Arginines, aromatics and an acidic face: worked problems in antibody design

How does an antibody grip a protein surface crowded with acidic side chains but broken up by aromatic ones? The acids call for positive charge, the aromatics for flat or greasy contact, and each side chain must serve its own neighbours. The target is a DUF3168 domain-containing protein; the binder is an antibody Fv, with a heavy chain (HC) and a light chain (LC). Every structure and binding effect here was calculated, not measured in a laboratory.

Target: MTLQRLKDLLLTITPSVFHYEPPDGQTGSYLVWAEDGESDAVHADGEKVECAITGTIDYFTTTENDPVVKQIETALDSYDGLAWYMNSIQNEKDTGYIHYEWIFEIDGAEEGEDDG
Starting design, the first running best: VH: QVQLQQPGADLVRPGVSVKLSCKASGYTFTNYRMNWVKQRPGQGLEWIGMIKPRLGTTRLSQKFKDKATLTVDKSSSTAYMQLSSPTSEDSAVYYCARGGRTPFSLQYWGQGTLVTVSA VL: DIVLTQSPASLTVSLGQRATISCRASKSVTVQDFTLLEWYQQKPGQPPKLLIYRASRLASGIPARFSGSGSRTDFTLTINPVEADDVATYYCQQNVPGLATFGGGTKLEIK

Numbering runs sequentially along each chain. Binder residues carry the prefix HC or LC; residues without a prefix belong to the target.

1. Problem: Candidate 1 combines HC F104H, in CDR-H3, with LC Q32K, in CDR-L1. What happens when one loop loses a phenyl ring and another gains a charge?
Solution: The pair is predicted to be neutral, so the starting design stays the running best. HC F104 rests on T54, Y85 and I103, whereas HC H104 only grazes Y85. LC K32 keeps the old contact with Y85 and adds a side-chain H-bond to the backbone of W84. The new polar contact may offset the lost aromatic one.

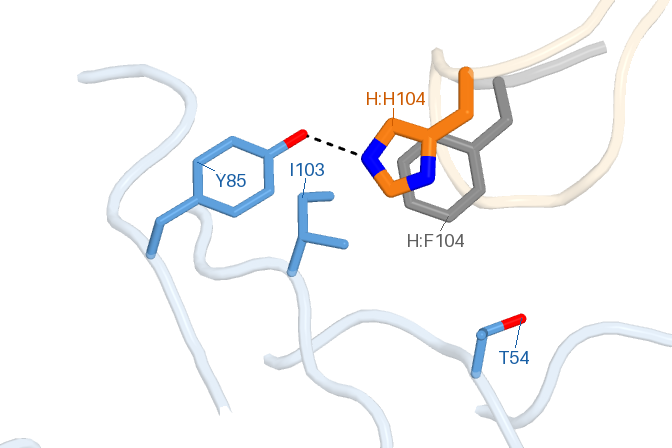
Close-up of HC F104H with T54, Y85 and I103; the old side chain is gray, the new one orange and the target's residues blue. Each close-up shows one of several predicted models, with close polar atoms joined by dashes; the text counts only contacts that most of the models share.

2. Problem: Candidate 2 carries HC R101S, in CDR-H3, and LC P97S, in CDR-L3. Can the binder do without this arginine and proline?
Solution: Binding is expected to stay about the same, and the running best is unchanged. HC R101 forms a salt bridge with D40 and lies against Y20 and A34; HC S101 keeps only a backbone H-bond, now to T54. LC P97 covers Y85 and N87, while LC S97 has just loose contact with N87 and S88. The binder also settles differently, and HC K52 gains a salt bridge with D58, which may compensate.

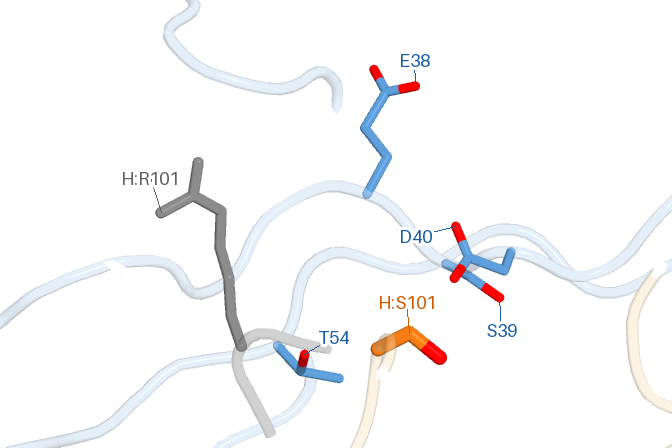
Close-up of HC R101S with E38, S39, D40 and T54, the old binder laid onto the new pose.

3. Problem: Candidate 3 makes one mutation, HC R33M, in CDR-H1. What does swapping a charged side chain for a greasy one do?
Solution: It is predicted to be neutral, and the starting design remains the running best. HC R33 has a salt bridge with E101; HC M33 cannot form one and makes only slight contact with D36, T56 and E101. The binding pose moves, bringing HC Y32 against D36 and G37 and giving HC K52 an H-bond to T56. These gains may cover the lost charge pair.

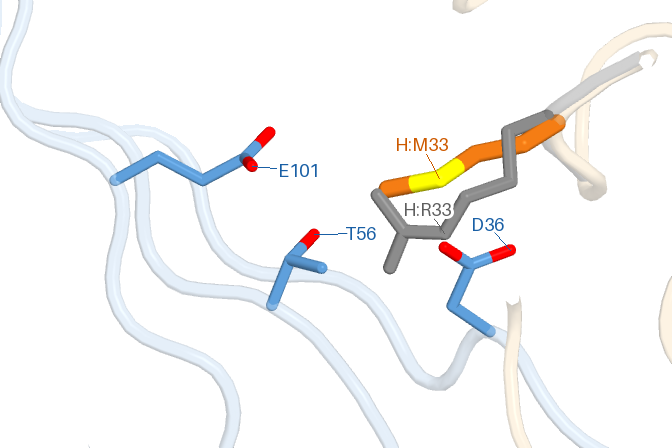
Close-up of HC R33M with D36, T56 and E101, the old binder laid onto the new pose.

4. Problem: Candidate 4 joins LC F34G, in CDR-L1, to LC R57H, in CDR-L2. How much depends on these two side chains?
Solution: The pair is predicted to be strongly deleterious and is not carried forward. In the running best, LC F34 lies across A83, W84, Y85, F104 and E105, and LC R57 forms a salt bridge with E105. The modelled complex of the variant is too uncertain for its contacts to be read. Glycine has no side chain to replace the ring, a likely part of the loss, but the two mutations are not separated.

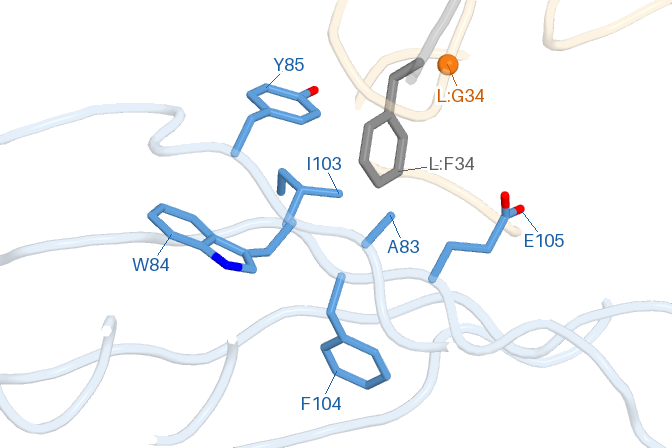
Close-up of LC F34G with A83, W84, Y85, I103, F104 and E105, the variant laid onto the earlier design's pose.

5. Problem: Candidate 5 has the single mutation LC Q32R, in CDR-L1. What can arginine do here that glutamine does not?
Solution: It is predicted to bind better, and it becomes the running best. LC Q32 touches only Y85. LC R32 keeps that contact, spreads onto W84, forms a side-chain H-bond to the backbone of W84 and adds a salt bridge with D77. Positive charge beside an acid is the likely benefit, and no second mutation shares the credit.

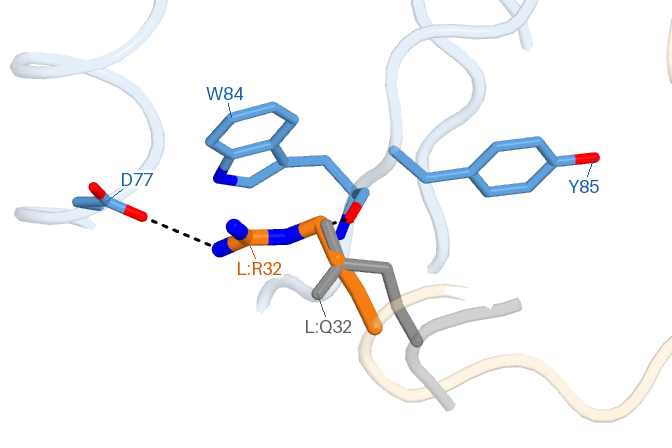
Close-up of LC Q32R with D77, W84 and Y85.

6. Problem: Candidate 6 brings back HC R101S, now with LC D33N, in CDR-L1. Does the serine fare as it did in candidate 2?
Solution: No: this pair is expected to reduce affinity, and the running best stands. HC R101 touches A34 and makes a side-chain H-bond to the backbone of E35 and a backbone H-bond to D36; HC S101 has only a backbone H-bond to T54. LC D33 rests on A83, but LC N33 holds no steady contact. The pose shifts again, and HC K52 again reaches D58. The contacts do not settle why the result differs from candidate 2; the partner mutation and the background both changed.

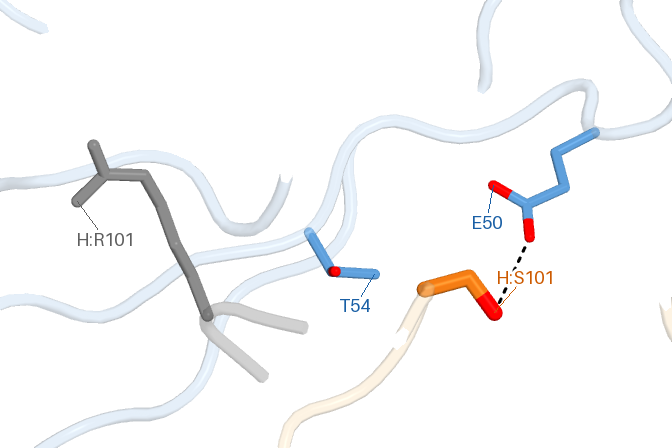
Close-up of HC R101S with E50 and T54, the old binder laid onto the new pose.

7. Problem: Candidate 7 pairs LC R32K, in CDR-L1, with LC R54Q, in CDR-L2. Is lysine an adequate stand-in for arginine, and glutamine for its neighbour?
Solution: Together they are predicted to be deleterious, so neither is kept. LC K32 still reaches W84 and Y85, including the H-bond to W84's backbone, but loses the salt bridge with D77. LC R54 has a salt bridge with E105, which uncharged LC Q54 merely brushes. Losing two charge pairs plausibly explains the drop, though not how it divides.

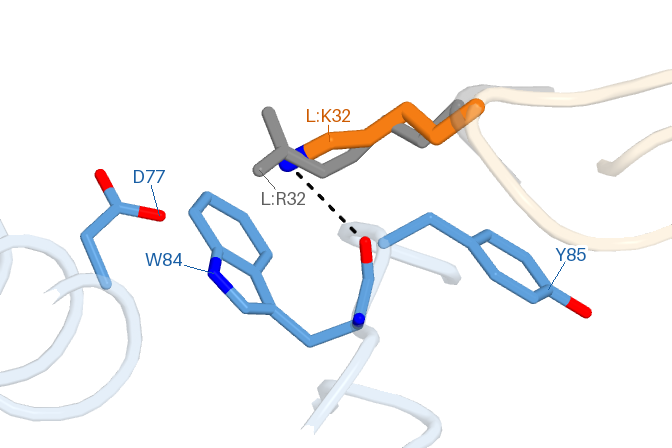
Close-up of LC R32K with D77, W84 and Y85.

8. Problem: Candidate 8 combines HC Y32H, in CDR-H1, with LC P97D, in CDR-L3. Can two modest contacts be traded to advantage?
Solution: The pair is predicted to be beneficial and becomes the running best. HC Y32 grazes G37 and E38, while HC H32 sits firmly on G37. LC P97 gives up its cover of Y85 and N87, leaving LC D97 in light contact with N87 and S88. The pose moves, and HC R33 gains a salt bridge with D36 and HC K52 one with D58, while HC R54 loses its own with E21. Better-placed positive charge may be the reason; neither mutation can claim it alone.

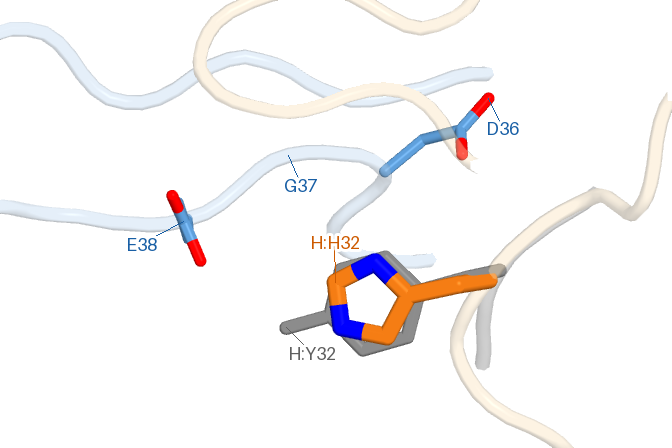
Close-up of HC Y32H with D36, G37 and E38, the old binder laid onto the new pose.

9. Problem: Candidate 9 makes LC V31L, in CDR-L1, and LC N95H, in CDR-L3. Does extra bulk help in the light chain?
Solution: The change is predicted to be neutral, and the running best holds. LC V31 and LC L31 both rest on Y85; LC N95 and LC H95 both make only passing contact with Y85 and N87. With the contacts essentially unchanged, a flat result is unsurprising.

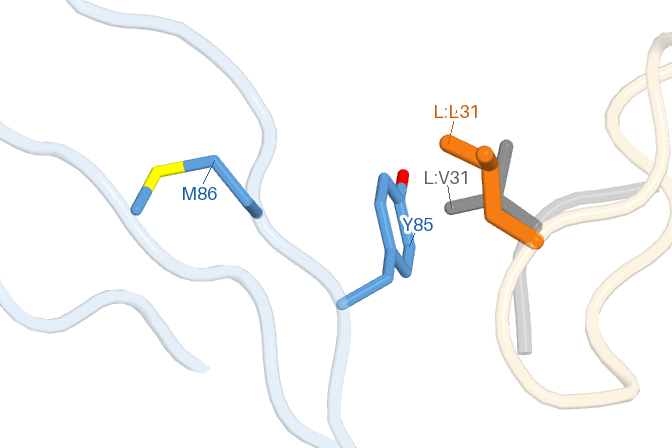
Close-up of LC V31L with Y85 and M86.

10. Problem: Candidate 10 tests HC R54P alone, in CDR-H2. What if a long charged side chain becomes a compact ring?
Solution: Predicted affinity is about the same, so the mutation is not adopted. HC R54 lies against Y20 and E21, and HC P54 keeps only Y20. Nearby, HC N31 gains an H-bond to Y20, contact with E35 and a backbone-to-backbone H-bond with G37, which may make up the difference.

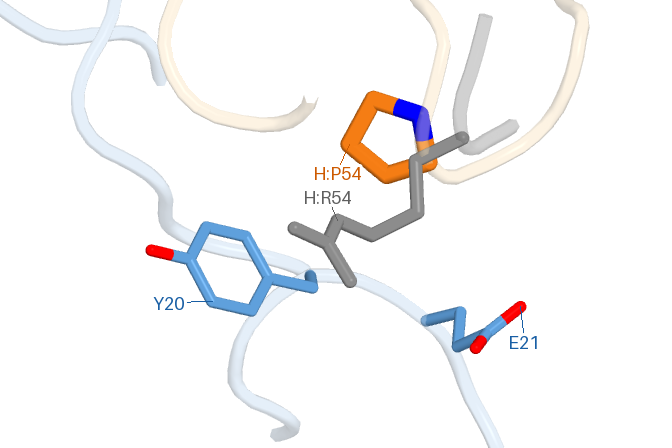
Close-up of HC R54P with Y20 and E21.

11. Problem: Candidate 11 cuts two arginines to alanine: HC R33A, in CDR-H1, and LC R32A, in CDR-L1. How well does the interface tolerate this?
Solution: It is predicted to bind far worse, and the running best is retained. HC R33 has salt bridges with D36 and E101; HC A33 keeps no steady contact. LC R32 loses its salt bridge with D77 and its H-bond to W84's backbone, leaving LC A32 a faint touch on W84. Alanine offers neither charge nor reach, but the pair does not show which loss matters more.

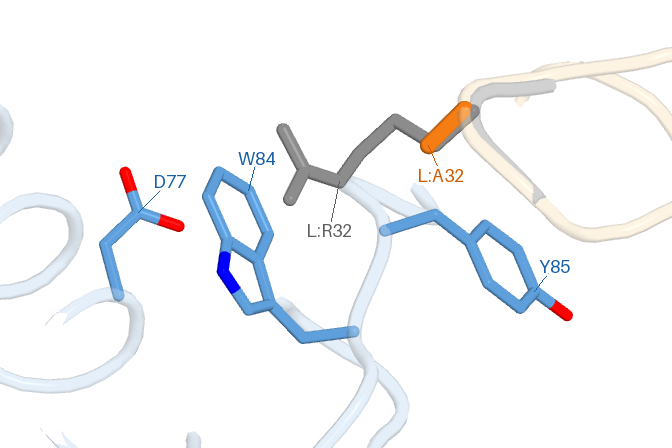
Close-up of LC R32A with D77, W84 and Y85.

12. Problem: Candidate 12 has one mutation, LC N95V, in CDR-L3. Does a greasy side chain suit this spot?
Solution: It is predicted to be neutral, leaving the running best in place. LC N95 has loose contact with Y85 and N87; LC V95 keeps only N87, just as loosely. Little was at stake at this position, which probably explains the result.

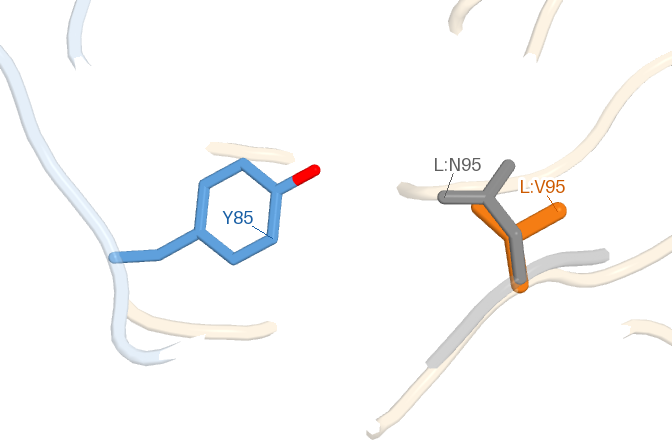
Close-up of LC N95V with Y85.

13. Problem: Candidate 13 joins HC N31R, in CDR-H1, to LC N95S, in CDR-L3. What might a longer, charged side chain find?
Solution: The pair is expected to enhance affinity and becomes the running best. HC N31 only skims Y20, E35 and D36, whereas HC R31 lies against Y20 and H-bonds to it. LC S95 has just a light contact with N87. Elsewhere, HC R33 gains an H-bond to T56, and HC R54 a side-chain H-bond to the backbone of Y20. Arginine's greater reach is a plausible cause, but the credit formally belongs to the pair.

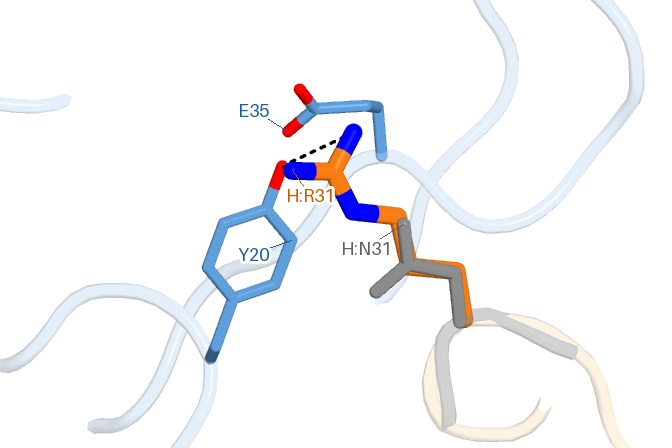
Close-up of HC N31R with Y20 and E35.

14. Problem: Candidate 14 makes HC T57L alone, in CDR-H2. Is more greasy surface welcome here?
Solution: It is predicted to be deleterious, and the running best stays. Both HC T57 and HC L57 rest on F60 and H99, so the direct contacts do not explain the drop. The visible change is at HC R54, which loses its salt bridges with D36 and D58; that may be the cost.

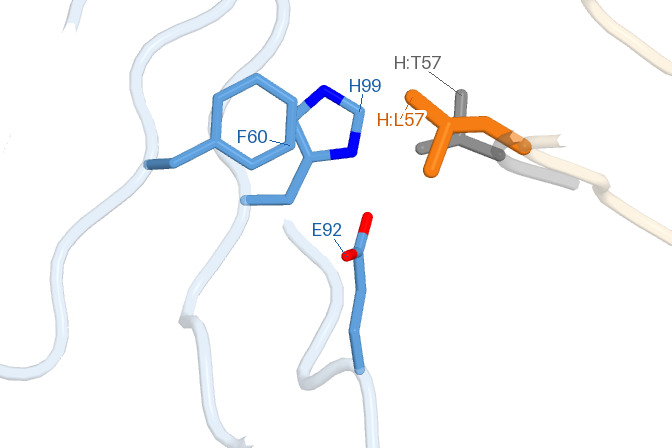
Close-up of HC T57L with F60, E92 and H99.

15. Problem: Candidate 15 combines HC R31H, in CDR-H1, with HC T57V, in CDR-H2. Can smaller substitutes hold these positions?
Solution: The pair is predicted to bind worse and is rejected. HC H31 still lies against Y20 but loses the H-bond, and HC V57 keeps H99 but not F60. HC R54 also loses its salt bridge with D36, and HC R33 its H-bond to T56. Fewer polar contacts fit the weaker prediction, without separating the two mutations.

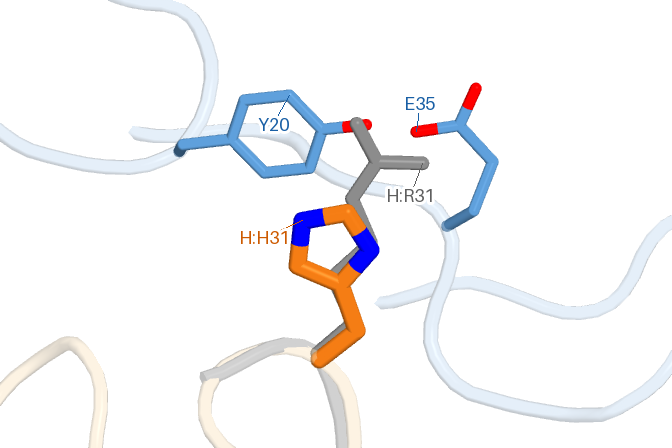
Close-up of HC R31H with Y20 and E35.

The overall best is candidate 13, predicted to bind far better than the starting design. It carries HC N31R, HC Y32H, LC Q32R, LC N95S and LC P97D.

Final design: VH: QVQLQQPGADLVRPGVSVKLSCKASGYTFTRHRMNWVKQRPGQGLEWIGMIKPRLGTTRLSQKFKDKATLTVDKSSSTAYMQLSSPTSEDSAVYYCARGGRTPFSLQYWGQGTLVTVSA VL: DIVLTQSPASLTVSLGQRATISCRASKSVTVRDFTLLEWYQQKPGQPPKLLIYRASRLASGIPARFSGSGSRTDFTLTINPVEADDVATYYCQQSVDGLATFGGGTKLEIK

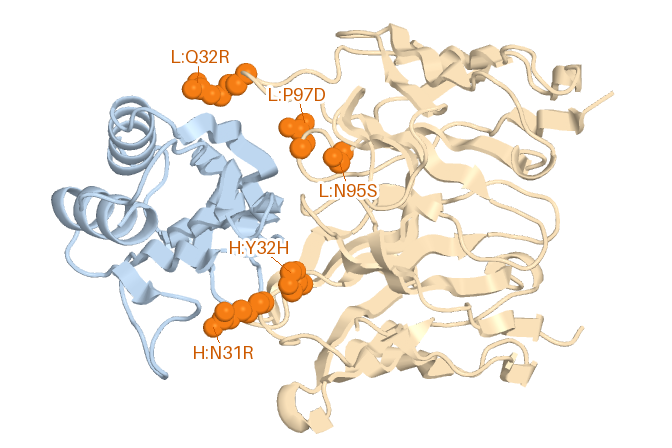
The whole final complex, target pale blue and binder pale orange, with the side chains that differ from the start as orange spheres.

What does this target want from a binder? The predictions favor positive charge set against its acids. The clearest case is LC 32, where arginine alone improves on glutamine by reaching D77, W84 and Y85; replacing it with lysine or alanine coincides with losses, though always alongside another mutation. In the final model, HC R33, HC K52 and HC R54 serve D36, D58 and E101, and LC R54 serves E105. Single changes at HC 33 and HC 54 were neutral in earlier backgrounds, so no one arginine there is proven essential. HC 31 seems to suit an arginine that can reach Y20, with the doubt that it arrived with LC N95S.

The aromatic patch around W84 and Y85 appears to want a large ring at LC 34, although its removal was tested only together with LC R57H. HC 57 favors the small, polar threonine: leucine alone is predicted to hurt, and valine fared poorly in a pair. LC 95 is forgiving, and HC 101 gave mixed results. HC H32 and LC D97 are best treated as a package. Above all, the predictions advise against stripping out several charged contacts at once, or adding grease at HC 57.